# Side-chain replacements in a nanobody against a cupin protein

The target is a cupin domain-containing protein from Eubacteriales.

Target sequence: MIKKQEELKVTVTEKAKGGEGVFVNEHVLVGDEFFGKGRLYAKCKLAPGHSVGNHTHTGEMEVCYFLSGEGTVECDGVETKVKAGDVNLVNPGENHAVINTGNEDLVYMALILYA

Starting nanobody, numbered sequentially like the target: QVQLVESGGGLVQPGGSLRLSCAASGFTFSDYQMNWYRQVPGQGLEWVTSILESGIAVYADSVKGRFTVSRDNPKSTVSLQMNSLKPEDTGVYYCMALLFGDFDEEHWGQGTQVTVSS

This is the structural model for those sequences.
């Protein structure tokens, strides 16, 4: 089966995890398509200055694979710059925030698998 | 009983305008994100626009600049102003109310037909 990009489910969240602005997810997988093994596989977008606030993953991991734009990932108060091709791997029990500190949309793939 | 009722669809020439309305009842409207989807003939549902509880709107690229979504929380209505309509905008337009929680709640209307043809 082929899913056309314009037919993908979109969710929009304001101040995601206590962040700033708007977080847009274009979902690659939904519902039972995870076979119970995860809960998120989406192309995510943050406009300049927008962010997903700091949060901890419990019983799950997250991978953020950056596709375009520039941003900053924060973990335990330490900020690290990220760009296209970089990966933020969040193991169970770890925290992160994702901030668009650049001038273009920050676009990345997000995957959450259950531990 | 939750209800969403769309209205305002019809036949319009290319370049014309329509205004869709969605009347909501049976829930606390201001707590819900409101969404418009459309079903184009021969395709699945396509996301068109969302308007957040706060009133912030986000649009699909295909409609940005031509469509404007708005909500009136006291009247429990969401509206979609569609300008510069194209034949590709033809479809059944559905209003959807979304509440995030332990289990996300989605409530769908019955749809209203929009036909853009010369």

All structures and binding effects described here are computed, not measured.

## F100→Y

The binder's F100, in CDR3, grazes target V12 and T13. If the F100→Y candidate were built, would it be expected to outbind the starting design?

Probably not; it is predicted to fall short. Its position on the target becomes uncertain, so contacts cannot explain why one added hydroxyl matters.

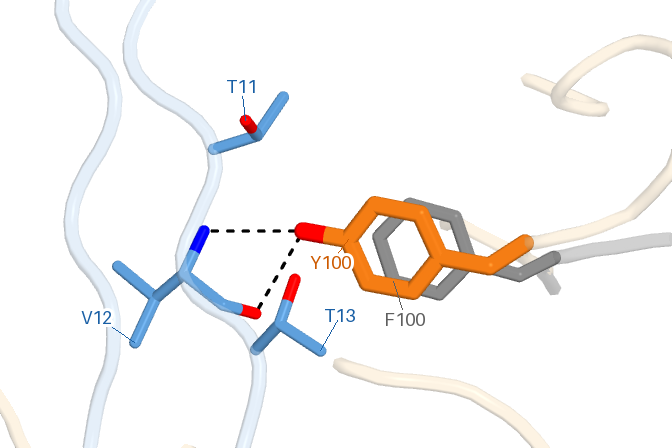
F100→Y near target T11, V12 and T13, with the old side chain gray, the new one orange and the target's residues blue. Only one of the repeated predictions is pictured each time, with dashes for its possible hydrogen bonds; some don't hold up in repeat predictions, and the text doesn't count them.

## S50→H/L52→E/S54→T

In the binder's CDR2, S50 brushes target V12, L52 rests against V12 and E14, and S54 hydrogen-bonds to E14. Do these replacements improve predicted binding?

No, the candidate is modelled to bind worse, with no reliable placement. A carboxylate at 52 might repel target E14, though any of the three changes could be responsible.

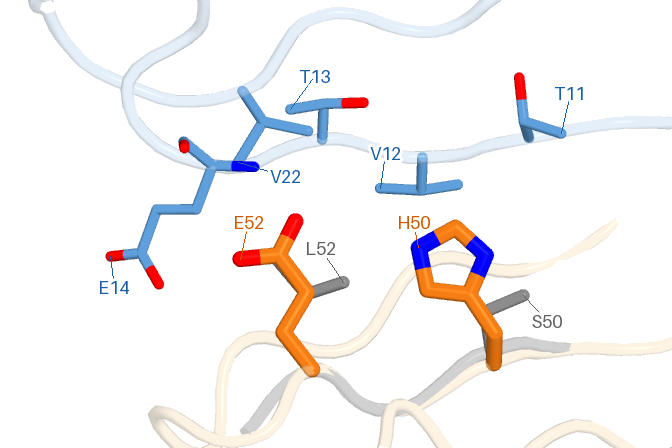
L52→E and S50→H, laid onto the earlier design's pose, beside target V12, E14 and V22.

## L52→Y/S54→Q/I56→L

Binder L52, S54 and I56 all meet target E14, with L52 also reaching V12 and I56 reaching V22. Do the predictions advise against this set?

Yes, computed binding drops, and no clear docking emerges. Tyrosine and glutamine both add bulk, which may crowd the space around E14.

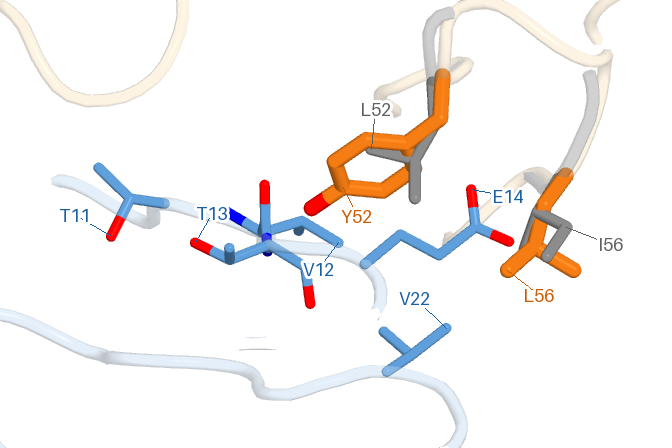
L52→Y and I56→L, laid onto the earlier design's pose, near target V12, E14 and V22.

## Q33→Y/V58→L/F100→D

Binder V58 sits against target V12, which Q33 in CDR1 and F100 touch only lightly. Is this candidate predicted to bind less well than the best design so far?

Yes, less well, and its contacts are unresolved. Two larger side chains and a new charge arrive near one hydrophobic valine, and their effects cannot be separated.

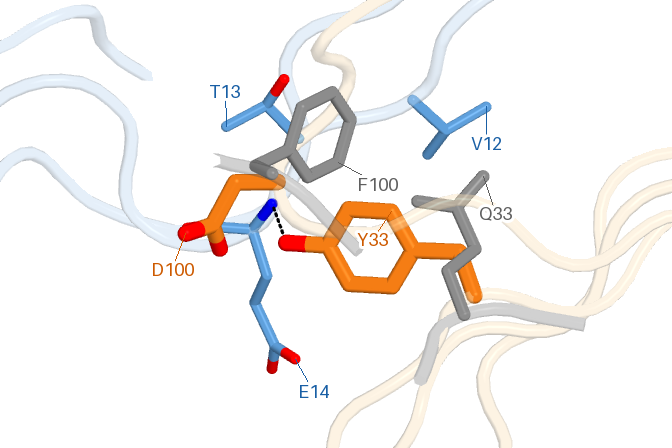
Q33→Y and F100→D beside target V12, T13 and E14.

## L52→I/I56→M/V58→F

Binder L52, I56 and V58 form a nonpolar patch against target V12, E14 and V22. Would this candidate be expected to beat the best design so far?

Probably not; it comes out weaker in the prediction and lacks a dependable binding mode. All three positions stay hydrophobic, which suggests that shape matters too.

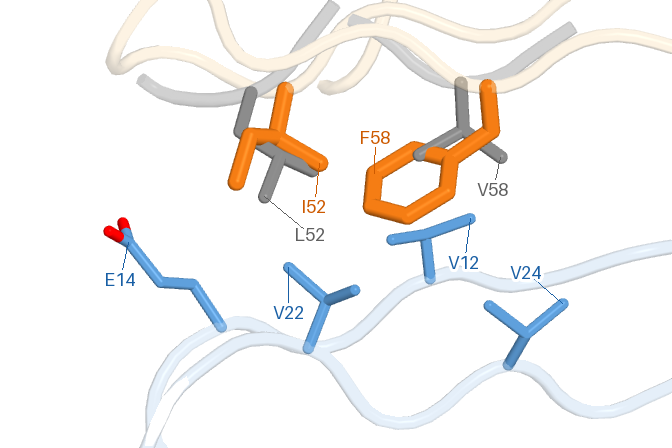
L52→I and V58→F among target V12, E14, V22 and V24.

## S50→Y/L52→Y/I56→F

Binder S50 skims target V12, while L52 and I56 lie against E14 and, respectively, V12 and V22. Do three aromatic rings here raise computed affinity?

No, predicted binding weakens, and the nanobody has no settled position. Rings can bury a lot of surface, but three so close together may not fit.

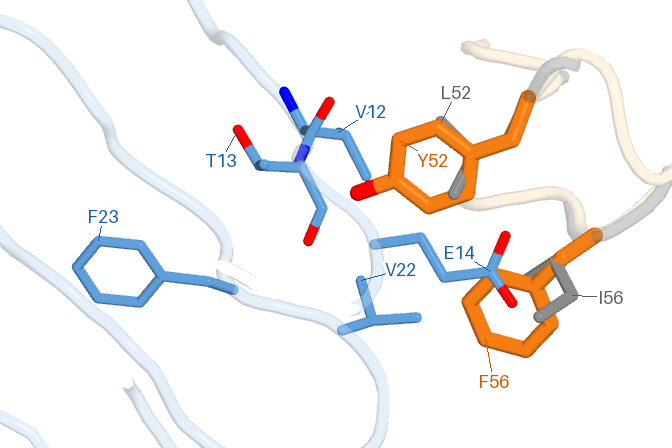
L52→Y and I56→F, laid onto the earlier design's pose, near target V12, E14 and V22.

## S54→E/I56→T/E106→D

Binder S54 hydrogen-bonds to target E14, I56 leans on E14 and V22, and E106 in CDR3 forms a salt bridge with K9. Going by the modelling, should this combination be avoided?

Yes, expected binding falls, with the arrangement left in doubt. One plausible cause is trading a hydrogen-bond donor for a negative charge beside E14. The smaller side chains at 56 and 106 could also contribute.

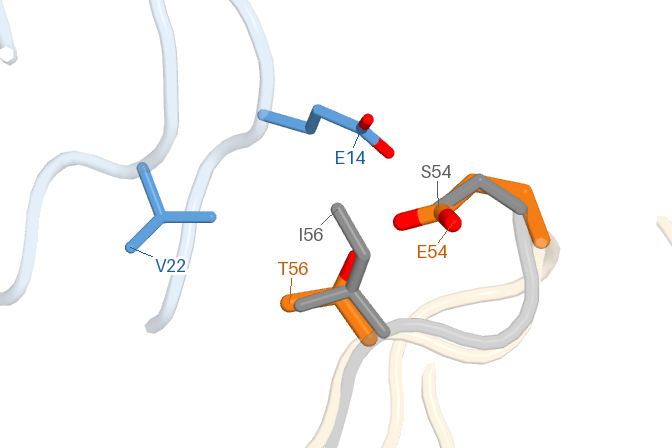
I56→T and S54→E next to target E14 and V22.

## L52→F

Binder L52 lies against target V12 and E14. Is phenylalanine here predicted to bind less well than leucine?

Yes, less well, and the complex is poorly defined. This replacement stands alone, so the loss belongs to position 52, where a rigid ring may be too bulky.

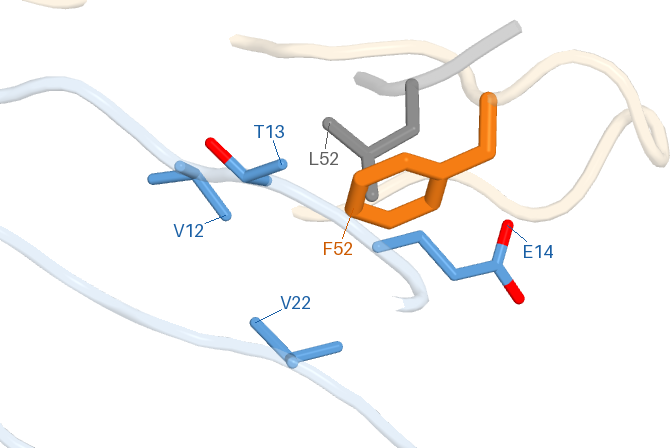
L52→F beside target V12, T13, E14 and V22.

## Q33→F/L52→N/S54→Y

Binder Q33 just reaches target V12, L52 contacts V12 and E14, and S54 hydrogen-bonds to E14. Would this candidate be expected to outdo the best design so far?

Probably not; its predicted binding is weaker and its placement unreliable. Asparagine could donate a hydrogen bond to E14, but it arrives with two new rings, so its own effect is unknown.

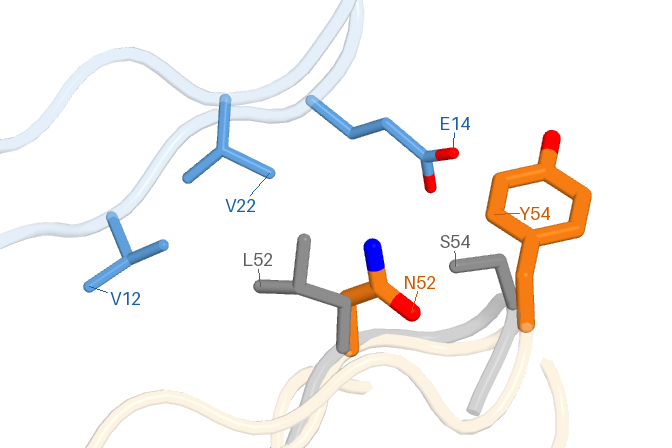
L52→N and S54→Y, laid onto the earlier design's pose, near target V12, E14 and V22.

## V58→M

Binder V58, in CDR2, makes a hydrophobic contact with target V12. Does methionine strengthen modelled binding?

No, the candidate is predicted to bind worse, without a clear docking. A long, flexible side chain may fit here less snugly than compact valine.

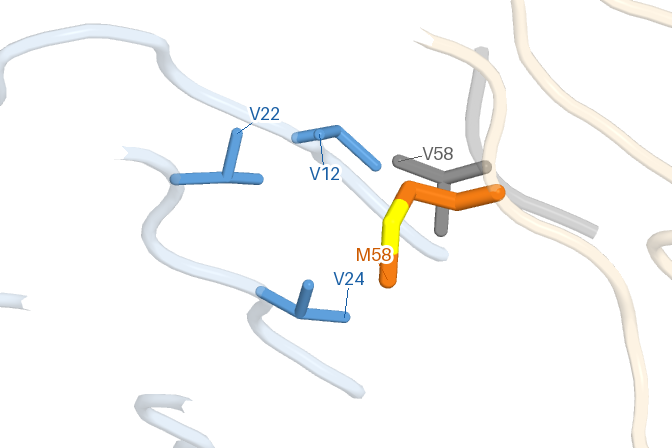
V58→M facing target V12, V22 and V24.

## S50→G/S54→V/F100→R

Binder S50 and F100 both brush target V12, F100 also brushes T13, and S54 hydrogen-bonds to E14. Do the predictions argue against these replacements?

Yes, computed binding declines, and no trustworthy arrangement appears. Valine cannot make serine's side-chain hydrogen bond, a possible cost, although glycine's flexibility or arginine's charge might matter as much.

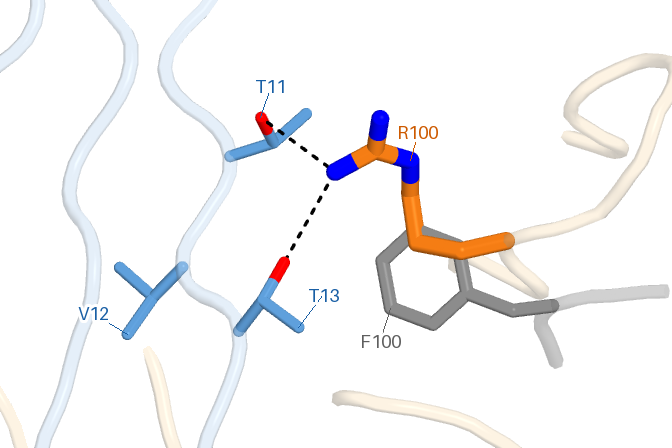
F100→R near target T11, V12 and T13.

## Q33→R/V58→I/E106→Y

Binder Q33 grazes target V12, V58 presses against it, and E106 pairs with K9. Is this candidate expected to bind less well than the best design so far?

Yes, less well, and where it sits is unclear. Tyrosine cannot keep the salt bridge, but with two other changes near V12 the cause stays open.

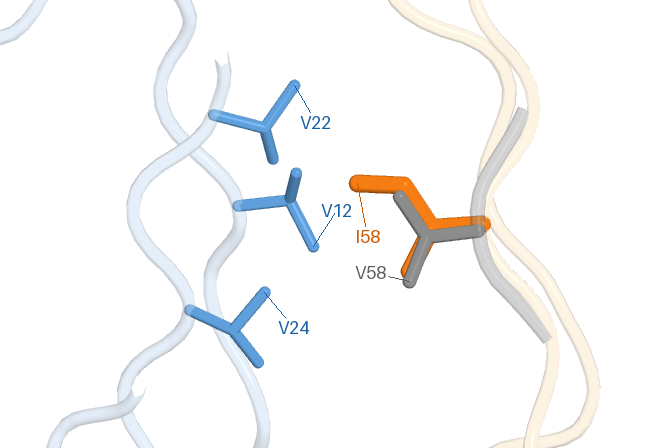
V58→I, laid onto the earlier design's pose, by target V12, V22 and V24.

## S50→D

Binder S50 makes only slight contact with target V12. Would an aspartate candidate be expected to surpass the best design so far?

Probably not; it is predicted to fall behind, with no well-defined complex. Burying a carboxylate against valine would strip away its water without supplying a partner, which may explain the loss.

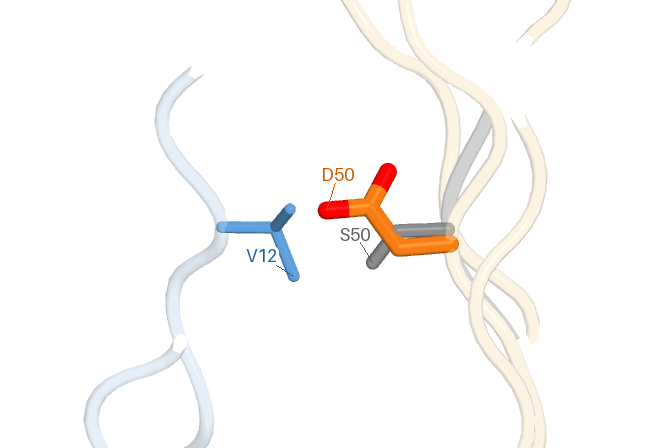
S50→D next to target V12.

## V58→N

Binder V58 rests on target V12. Does a polar side chain of similar size increase predicted affinity?

No, modelled binding is weaker and the docking uncertain. Together with the methionine result, this suggests that position 58 needs both a compact shape and a nonpolar surface.

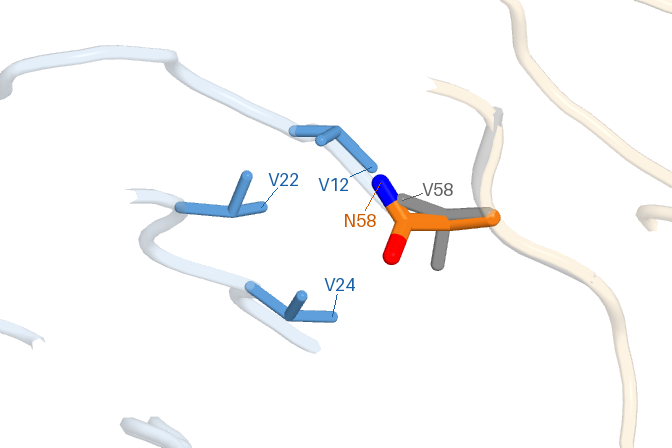
V58→N, laid onto the earlier design's pose, near target V12, V22 and V24.

## L52→T

Binder L52 lies against target V12 and the acidic E14. Judging by the predictions, should threonine be avoided here?

No, it boosts computed binding, and this candidate becomes the best design so far. T52 stays against E14 and now hydrogen-bonds to it, while binder Q33 settles against V12. A small hydroxyl-bearing residue probably suits the carboxylate better than leucine or phenylalanine. Binder E53, however, now lies close to E14, bringing two negative charges together.

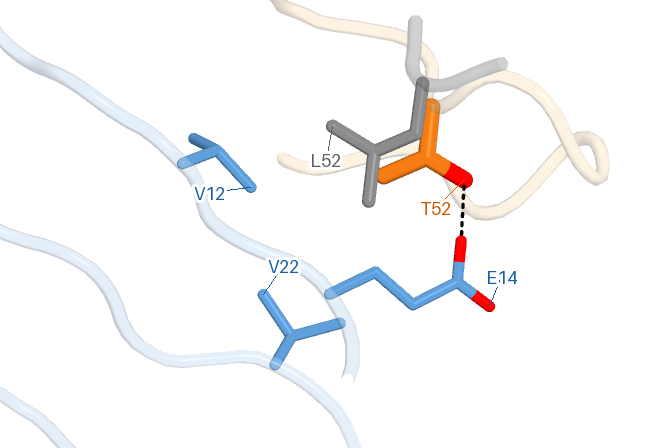
L52→T beside target V12, E14 and V22.

## E53→V

With T52 in place, binder E53 in CDR2 sits near the like-charged target E14. Is the valine candidate predicted to bind less well than the best design so far?

No, it is predicted to bind far better, and V53 is carried forward with T52. Valine hardly meets E14, so the gain probably comes from removing repulsion.

Contacts also shift elsewhere. Binder V58 gains target V24, and binder D61 forms a salt bridge with target K45. Binder Y37 loses a hydrogen bond to the backbone of target V10, and binder E106 loses its salt bridge with K9.

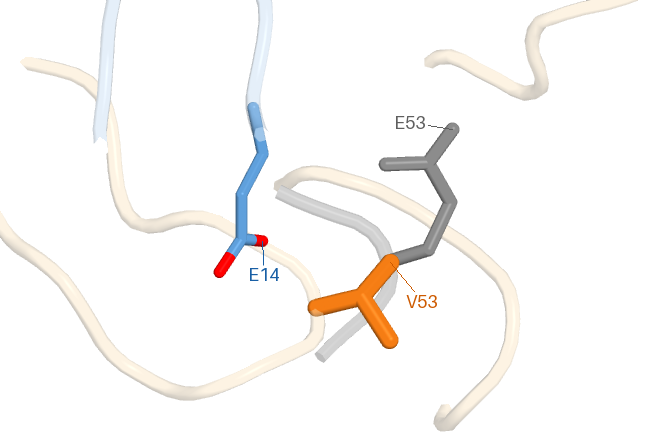
E53→V near target E14.

## S54→T/I56→R/F100→N

In the design carrying T52 and V53, binder S54 hydrogen-bonds to target E14, I56 rests on V22, and F100 grazes V12. Would this candidate be expected to beat it?

Probably not; it is predicted to fall far short, and the replacements are dropped. Locally the contacts look attractive. T54 keeps the hydrogen bond and sits against E14, while R56 retains V22, forms a salt bridge with E14 and hydrogen-bonds to target H50. But N100 has no lasting contact, and binder Q33 and V58 both lose their hold on V12. The new polar contacts may not repay that lost hydrophobic burial, though no single replacement can be blamed.

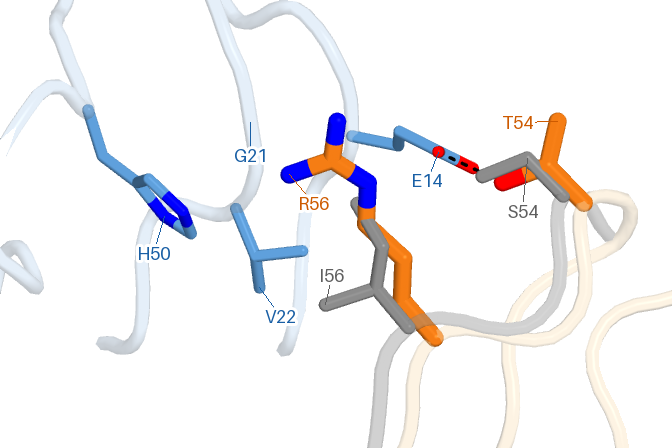
I56→R and S54→T among target E14, G21, V22 and H50.

## F100→T/G101→P/F103→Y

In CDR3, binder F100 lightly touches target V12, while G101 and F103 make no persistent target contact. Do these replacements improve predicted binding over the best design so far?

Yes, computed binding goes up, and all three are kept. Y103 lies against target T13 and hydrogen-bonds to the backbone of E14. T100 and P101 have no stable target contact, though proline may stiffen the loop. The tyrosine's contacts offer a plausible explanation, but the credit belongs to the set.

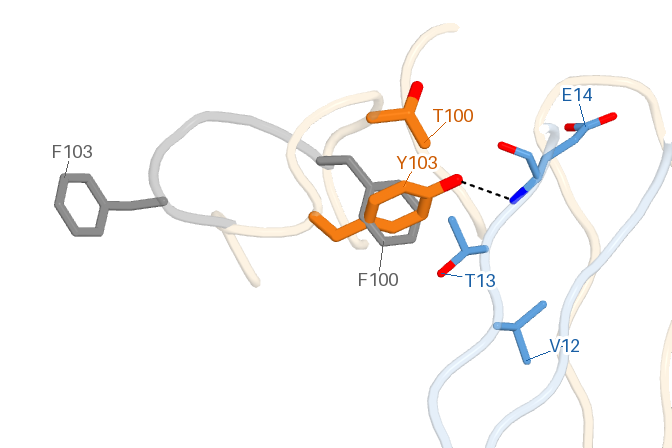
F103→Y and F100→T near target V12, T13 and E14, with the old binder laid onto the new pose.

## The resulting design

The best design overall carries L52→T/E53→V/F100→T/G101→P/F103→Y. It is predicted to bind far better than the starting nanobody, and its modelled interface is well defined.

Final sequence: QVQLVESGGGLVQPGGSLRLSCAASGFTFSDYQMNWYRQVPGQGLEWVTSITVSGIAVYADSVKGRFTVSRDNPKSTVSLQMNSLKPEDTGVYYCMALLTPDYDEEHWGQGTQVTVSS

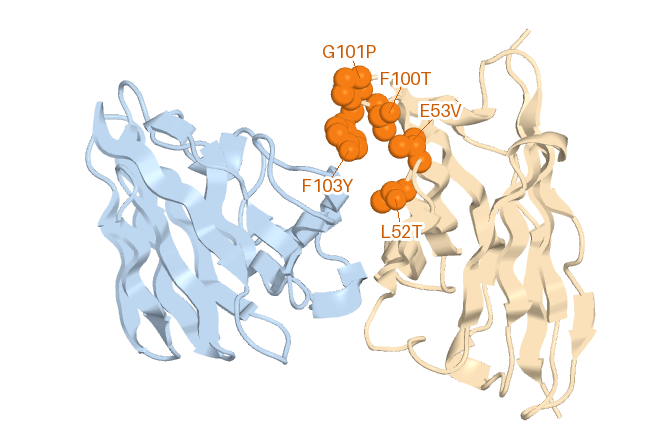
The whole final complex, with the target pale blue, the binder pale orange and side chains that differ from the start as orange spheres.

## What this target wants from a binder

The predictions favor close coverage of the target's strand valines. Binder Q33, W47, S50 and V58 surround V12, with Q33 also hydrogen-bonding to its backbone. W47 additionally covers V10, I56 covers V22, and V58 reaches V24. Compact, nonpolar valine is preferred at 58 over methionine or asparagine, and neutral serine at 50 over aspartate.

At target E14, the predictions favor small, neutral hydrogen-bond donors, namely binder T52 and S54, with an uncharged residue at 53. In CDR3, Y103 adds contact with T13 and the E14 backbone, in the company of T100 and P101.

The framework completes the modelled interface. Binder G44 and E46 meet the target's helical E7 and E6, respectively, and D61 pairs with target K45, although binder K64 leaves a like charge near that lysine.

The predictions advise against negative charge beside E14, a bulky ring at 52, and combinations that gain polar contacts while giving up the hold on V12.